This site on a DUF4174 domain-containing protein from Cyanobacteriota poses a problem of mixed chemistry: a largely helical surface puts methionine, isoleucine and leucine side chains among glutamates, glutamines and arginines. A binder has to cover nonpolar groups without leaving the charges beside them buried and unpaired. The binder here was a 121-residue nanobody, numbered sequentially rather than by an antibody scheme. All structures and binding outcomes below were computed, not measured.

Target: MGMQSGTETKSSFHLDNYQWHYRALLIFSPTEQDSDFQEQIMLLRREQGGLQERELKLVYLFQDGESHADQTAISEPIAEQIRMQFAVEPDEFAVILVGKDGTQKHRYAKPISARELFGAVDAMAMRQYEMQHKR

Starting nanobody: QVQLQESGGGLVQAGGSLRLSCAASGTILSNYVMGWYRQAPGKEREFVAAITYRGLANYADSVKGRFTISRDNAKNTVYLQMNSLKPEDTAVYYCAVWRVRNLYDDEVDYWGQGTQVTVSS

The two are predicted to dock like this:
């Protein structure tokens, strides 16, 4: 089912709004039915505290499905722009970690564990500065 | 539409074991997770274990190391092997099937009717 016209657009998602506020984990999947996608979500499901501590937002980007972040729909044109920005093919499963500076830090072709994700985030210079309780 | 039938509940002494089964009518698609919840008298229903189509399992901390979930996709059946049972495990155990959409909210698509597990001290 494609996007329907007539929906208000004033709450449109823009990844640039995360820059210098949040890290992002972009989860690209061909469909919502993809087994890698299901496993990725299950690997992180009981880790909300660790995600919140690291200010890490998940962004779900489907080629065929309802793309979204924080329960906000992401339009097909915007999802396509993000897919092109990160060079992800329509039939590809990919997980991309984006730092607070808006740049790609890691790219994974398979689901990753919370331990691996948090380790990658905790190794970042800005994260280490934050953990020293600097403002 | 999917209907879920649990079996294997009963009365067991502390330290004992039980194996729960849940058979689903019809075909469970590969994007569905199968699992178990439980509800003790006077308490909220709580997550116990889940398993993906490809066999990735997740457990509540209270049962980790004692319970094992497994899945037979050809039979549309999920199992919960419960070892080292404690009186605190006494509850009605519900089979559940759902799709995982995000980290925050699980809306279970299908529930079983439940099977009683009672662990005597």
């Amino acid at each position: 089912m494609g996007m329907q016209s007539g929906t208000e657009t004033k709450s449109s998602f823009h990844l640039d709004n995360y820059q210098w506020h949040y890290r992002a984990l972009l989860i690209f999947s061909p469909t919502e039915q993809d087994s890698d996608f299901q496993e990725q979500i299950m690997l992180l499901r009981r880790e909300q505290g660790g995600l919140q501590e690291r200010e890490l937002k998940l962004v779900y980007l489907f080629q065929d499905g309802e793309s979204h972040a924080d329960q906000t729909a992401i339009s097909e044109p915007i999802a396509e722009q993000i897919r092109m920005q990160f060079a992800v093919e329509p039939d590809e499963f990919a997980v991309i970690l984006v730092g607070k500076d808006g740049t790609q830090k890691h790219r994974y072709a398979k689901p990753i564990s919370a331990r691996e994700l948090f380790g990658a985030v905790d190794a970042m210079a800005m994260r280490q500065y934050e953990m020293q309780h600097k403002r | 539409q999917v209907q879920l039938q649990e079996s294997g509940g009963g009365l067991v002494q502390a330290g004992g074991s039980l194996r729960l089964s849940c058979a689903a009518s019809g075909t469970i698609l590969s994007n569905y997770v199968m699992g178990w919840y439980r509800q003790a008298p006077g308490k909220e229903r709580e997550f116990v274990a889940a398993i993906t189509y490809r066999g990735l399992a997740n457990y509540a901390d209270s049962v980790k190391g004692r319970f094992t979930i497994s899945r037979d996709n050809a039979k549309n059946t999920v199992y919960l092997q419960m070892n080292s049972l404690k009186p605190e495990d006494t509850a009605v155990y519900y089979c559940a099937v759902w799709r995982v959409r995000n980290l925050y909210d699980d809306e279970v698509d299908y529930w079983g009717q439940g099977t009683q597990v009672t662990v005597s001290s």

In the starting model, the binder's V33, T52, L56 and V100 gathered around target M42, while its L103 lay against target I41, L44 and L58. Binder R54 paired with target D36 and E39, and binder D106 with target R45. Each mutant was made from the best design so far, called the incumbent, and compared with it.

## Mutant 1: N58D

The N58D mutant's predicted affinity for the target increased. In CDR2, N58 had hydrogen-bonded to the backbone of target M42 and rested against R46. The aspartate stayed in contact with both and formed salt bridges with target R45 and R46, so charge complementarity probably outweighed the lost hydrogen bond. N58D was carried forward.

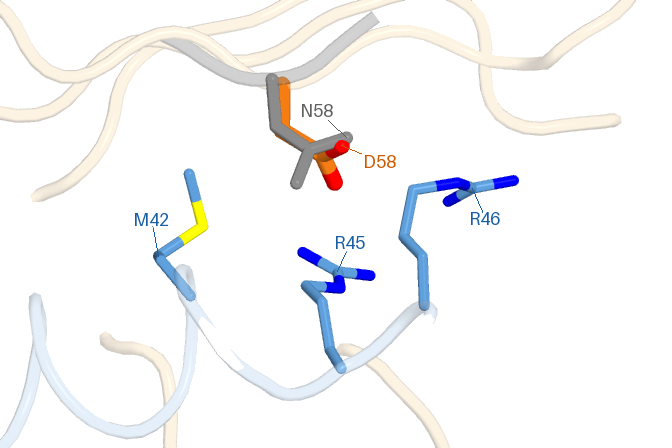
N58D, with the old side chain in gray, the new one in orange, and target M42, R45 and R46 in blue. Dashes in these pictures mark polar contacts in a single prediction; the discussion ignores those that don't recur across predictions.

## Mutant 2: R101Y

With R101Y, the modelled association was on par with the incumbent's. In CDR3, R101 had only grazed target F37, whereas tyrosine lay against target E32, F37, Y60 and H68, its backbone hydrogen-bonding to Y60. CDR1 also gained contacts, but binder T52 let go of target E39 and binder R54 of target D36, perhaps cancelling the gains. The substitution was not kept.

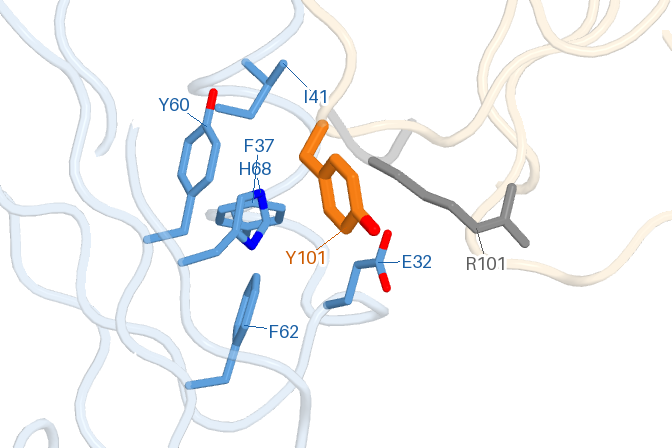
R101Y beside target E32, F37, Y60 and H68.

## Mutant 3: L56E, R99G, R101W

The binder with L56E, R99G and R101W was predicted to bind far less avidly than the incumbent. L56 had covered target E39, M42 and L43, while both arginines made only glancing contact. No reliable complex emerged for the mutant. Repulsion between the new glutamate and target E39 is plausible, but cannot be separated from the CDR3 changes.

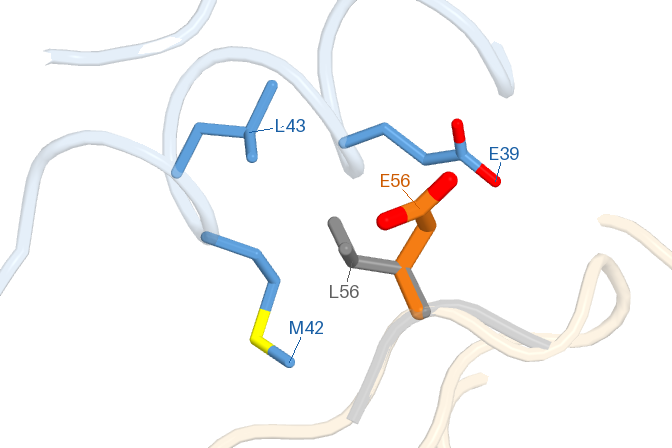
L56E laid onto the incumbent's pose, near target E39, M42 and L43.

## Mutant 4: S30G, D58R, N102T

In silico, S30G, D58R and N102T together lowered affinity sharply. S30 and N102 had only brushed the target, whereas D58 had paired with its R45 and R46. An arginine there would be expected to repel both, although the mutant could not be placed with confidence and no substitution was isolated.

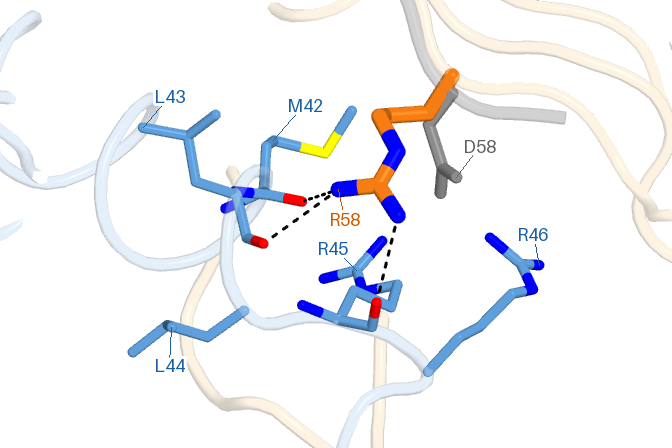
D58R next to target M42, R45 and R46.

## Mutant 5: L29G, L56R, Y104S

Predicted affinity was maintained with L29G, L56R and Y104S. R56 kept leucine's contact with target E39 and M42, gave up L43 and added a salt bridge to E39. Neither L29 nor Y104 had held a steady contact in the incumbent. Gains in CDR1 and the framework may have balanced losses at binder T52 and R54, and the incumbent stayed.

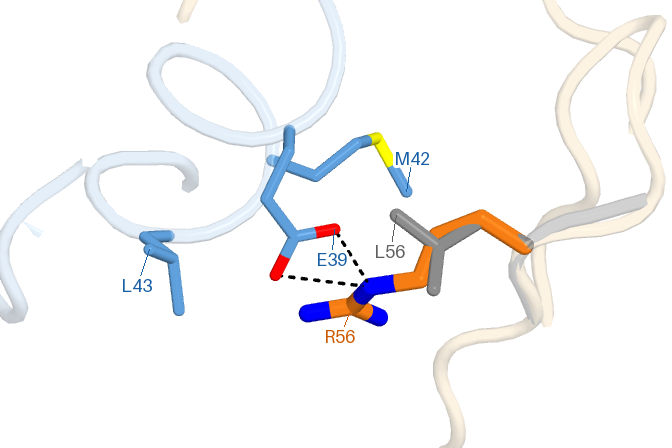
L56R near target E39, M42 and L43, with the old binder laid onto the new pose.

## Mutant 6: W98E

For the binder carrying W98E, computed association was favored over the incumbent's. The CDR3 tryptophan had scarcely reached target R45, but glutamate formed a salt bridge with it. Binder R101 also paired with target E32, and binder V33 settled against target Q38. The added charge pairing likely helped, and W98E joined N58D in the incumbent.

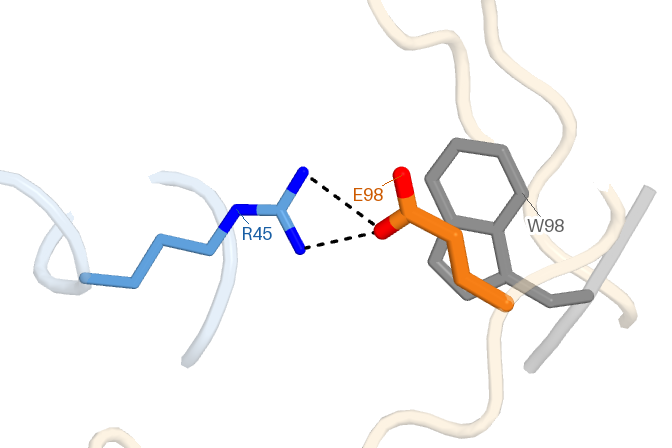
W98E beside target R45.

## Mutant 7: L56R, Y59W, E98Y

The combination of L56R, Y59W and E98Y was expected to bind much less avidly. R56 again paired with target E39, and W59 preserved a backbone hydrogen bond to target R46. Y98, however, lost the salt bridge to target R45, and despite new contacts elsewhere, binder V33 and A50 came away from target M42. Either loss may have contributed.

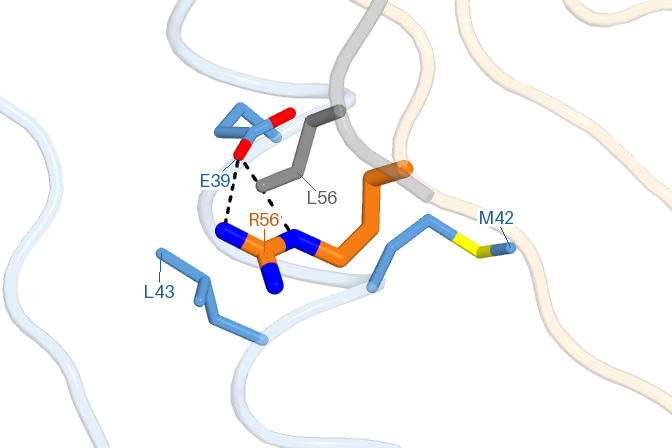
L56R alongside target E39, M42 and L43.

## Mutant 8: T52R, R54L, V100H

Together, T52R, R54L and V100H greatly lowered computed affinity. T52 had hydrogen-bonded to target E39, R54 had paired with target D36 and E39, and V100 had rested on target I41. The mutant gave no trustworthy pose, so crowding by the larger residues at 52 and 100 remains a conjecture.

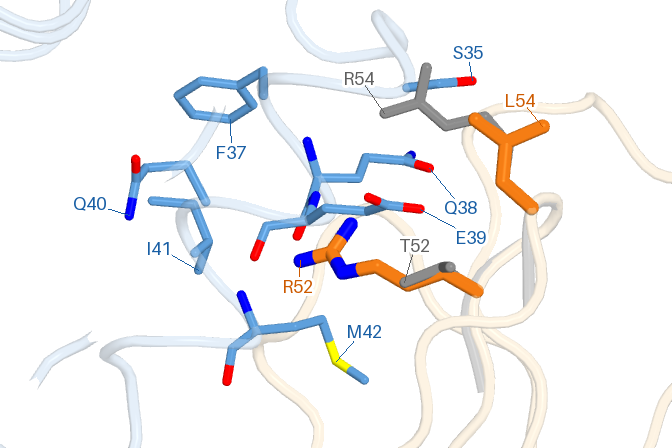
T52R and R54L laid onto the incumbent's pose, near target S35, Q38, E39 and M42.

## Mutant 9: N102S

The N102S mutant's predicted affinity was about unchanged. Serine still lay against target Y60 but lacked asparagine's hydrogen bond to target H68. A new salt bridge from binder D61 to target R46 may have offset this and other lost contacts. The incumbent kept N102.

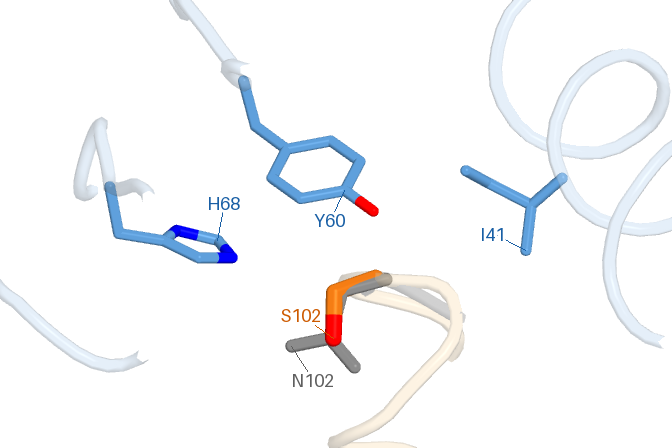
N102S with target I41, Y60 and H68.

## Mutant 10: Y32G, R54G, D58T

With Y32G, R54G and D58T, modelled association was strongly disfavored. Y32 had made no steady contact, but G54 gave up arginine's salt bridges to target D36 and E39, and T58 lost aspartate's contact with target R46. Binder T52 also parted from target E39. CDR2 appears to have loosened broadly, possibly helped by the flexibility of glycine.

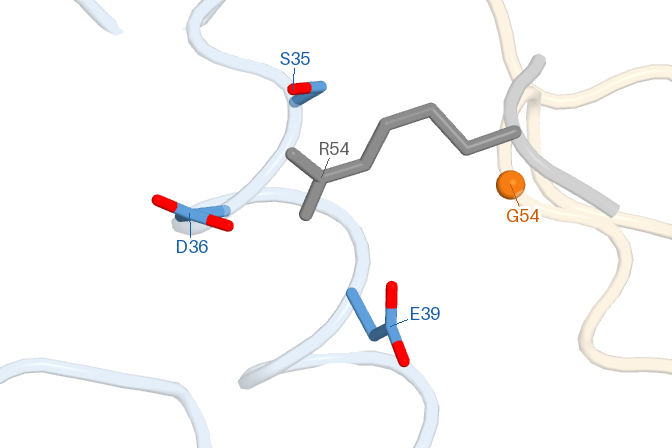
R54G near target S35, D36 and E39.

## Mutant 11: R101Y

On this incumbent, the binder with R101Y was predicted to bind far less avidly. Since W98E, R101 had formed salt bridges with target E32 and E66, which tyrosine cannot replace, and the mutant had no dependable pose. The same substitution had probably been harmless in mutant 2 because the arginine was then nearly idle.

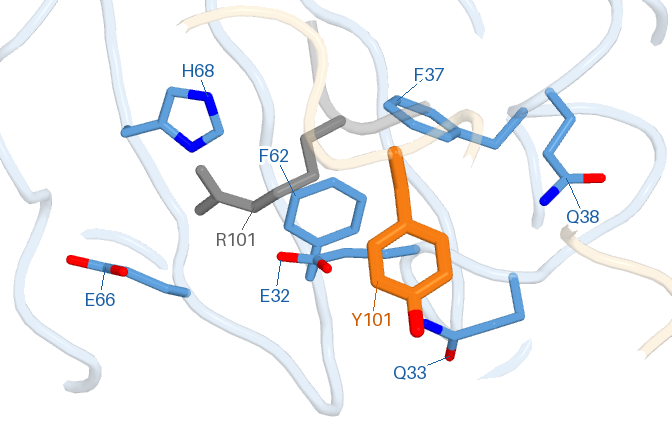
R101Y laid onto the incumbent's pose, near target E32, F37, E66 and H68.

## Mutant 12: T52N

In silico, T52N lowered affinity by a wide margin. Threonine had touched target M42 and hydrogen-bonded to target E39, and asparagine kept only the M42 contact. Binder V33, A50 and R54 lost packing too, suggesting that the small hydroxyl side chain helped seat this particular arrangement of the loops.

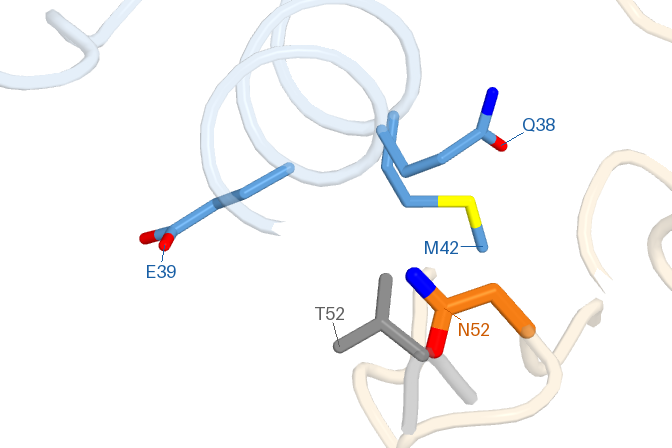
T52N beside target Q38, E39 and M42.

## Mutant 13: R54N

The R54N mutant's computed affinity held level. Asparagine surrendered the salt bridges to target D36 and E39 and only skimmed S35 and Q38. Those bridges were apparently replaceable, perhaps by the new hydrogen bonds from binder S30 to target Q38 and binder N31 to target E32. R54N was not adopted.

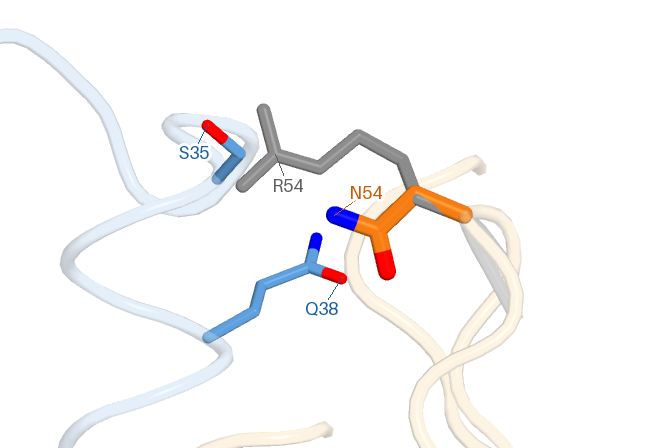
R54N near target S35 and Q38, with the old binder laid onto the new pose.

## Mutant 14: T52N, R54H, E98W

For the binder carrying T52N, R54H and E98W, predicted association was favored over the incumbent's. N52 again kept target M42 and lost E39. H54 left arginine's acidic partners, hydrogen-bonding to the backbone of target Q33 and lying against S35 and Q38. The restored W98 leaned on target R45 in place of a salt bridge, and CDR1 gained the hydrogen bonds seen with R54N.

T52N alone had been costly and glutamate had earlier beaten tryptophan at 98, so the substitutions probably worked jointly through a shifted fit. All three were carried forward.

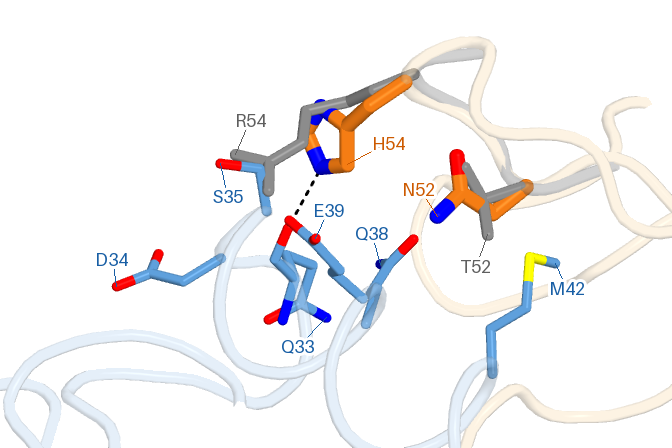
T52N and R54H near target Q33, S35, Q38, E39 and M42, with the old binder laid onto the new pose.

## Mutant 15: Y53L, V100R, R101L

The binder with Y53L, V100R and R101L was expected to bind far less avidly than the new incumbent. L53 made fuller contact with target Q38, and R100 paired with target E32 and hydrogen-bonded to H68. Yet L101 touched only target I41, where R101 had engaged E32, Y60 and H68, and CDR1 lost contacts. An arginine one position earlier seemingly could not compensate.

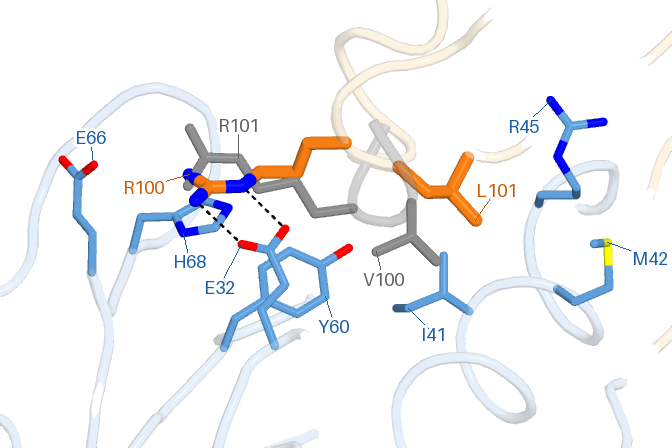
V100R and R101L among target E32, I41, Y60 and H68.

## Mutant 16: N102S

This time N102S lowered modelled affinity. N102 had made only marginal contact with target R45, while serine settled against target Y60. The contacts do not explain the decline.

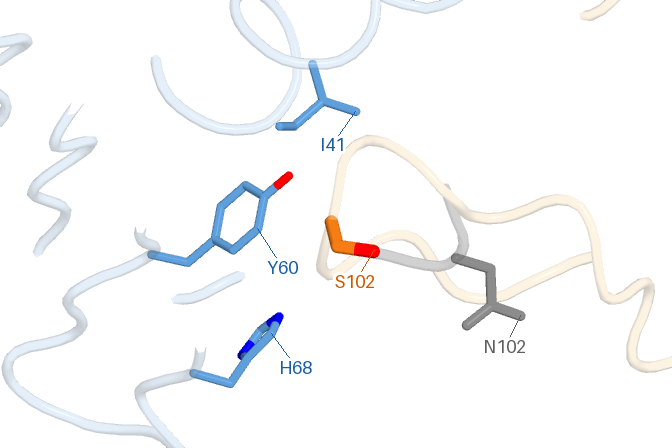
N102S near target I41, Y60 and H68, with the old binder laid onto the new pose.

## Mutant 17: L29G

The L29G mutant's predicted affinity decreased. Neither residue at this CDR1 position steadily touched the target. Binder D58 regained its salt bridge to target R45, but binder Y37 and W98 lost that arginine, and R101 lost its backbone hydrogen bond to target Y60. An indirect effect on loop shape is possible, though it would depend on context, since mutant 5 had tolerated L29G.

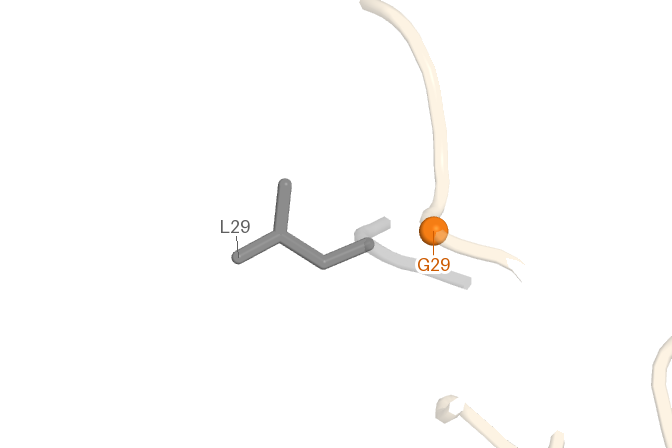
L29G, with no target residue close enough to be drawn.

## Mutant 18: V33L, R101Y, Y104S

With V33L, R101Y and Y104S, computed association was heavily disfavored. L33 reached target M42 better than valine had. Y101 still lay against target E32, Y60 and H68 but without R101's hydrogen bonds, and S104 retained little of tyrosine's contact with target Q48. Binder R99 and V100 also lost packing against target E32, pointing to a general loosening of CDR3.

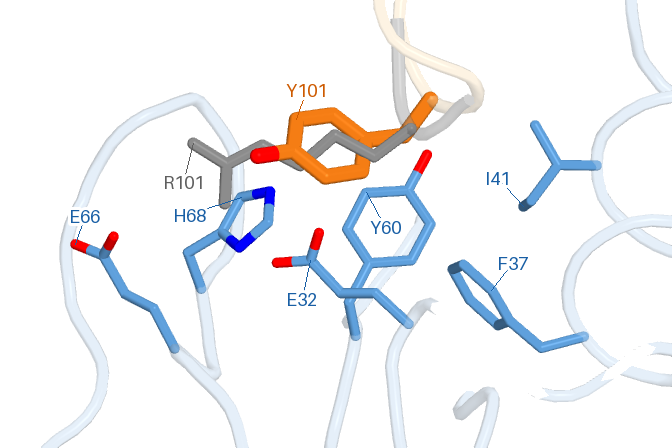
R101Y among target E32, Y60, E66 and H68.

## The final design

Mutant 14 was the best design overall and was predicted to bind far better than the start, with a confidently modelled interface. It carried T52N, R54H and N58D, position 98 having returned to tryptophan.

Final nanobody: QVQLQESGGGLVQAGGSLRLSCAASGTILSNYVMGWYRQAPGKEREFVAAINYHGLADYADSVKGRFTISRDNAKNTVYLQMNSLKPEDTAVYYCAVWRVRNLYDDEVDYWGQGTQVTVSS

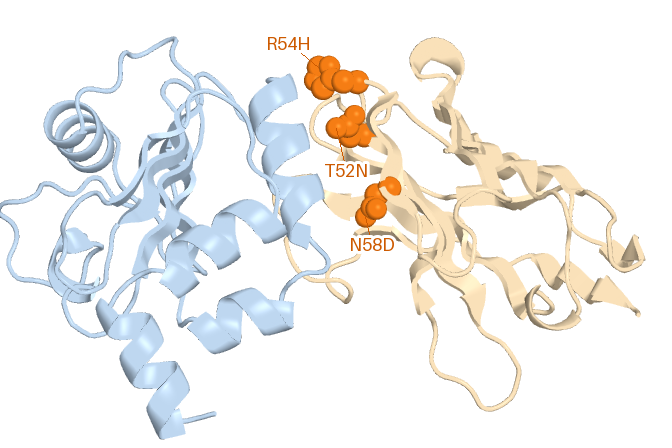
The final complex, with the target in pale blue, the binder in pale orange and the side chains changed from the start as orange spheres.

## What this target wants

The predictions favored a binder that met the target's charges on either side of its nonpolar patch. Facing target R45 and R46, they favored aspartate at binder position 58, with either glutamate pairing or tryptophan packing at 98, depending on the rest of the design. Facing target E32, Y60 and H68, they favored arginine at 101 once that residue was engaged. In the final model, binder L56 covered target M42, Y104 lay against target Q48, and L103, which was never varied, sat among target L44, L51 and L58.

Binder positions 52 and 54 were best read together. Threonine and arginine suited target E39, while asparagine and histidine, alongside W98, reached target M42, Q33, S35 and Q38, supported by hydrogen bonds from binder S30 and N31.

The predictions argued against T52N on its own, against replacing an engaged R101, and against shrinking L29 or N102 in the final design. Acid at 56, arginine or threonine at 58, and larger residues at 100 also looked unfavorable, though each was seen only in combination with other substitutions.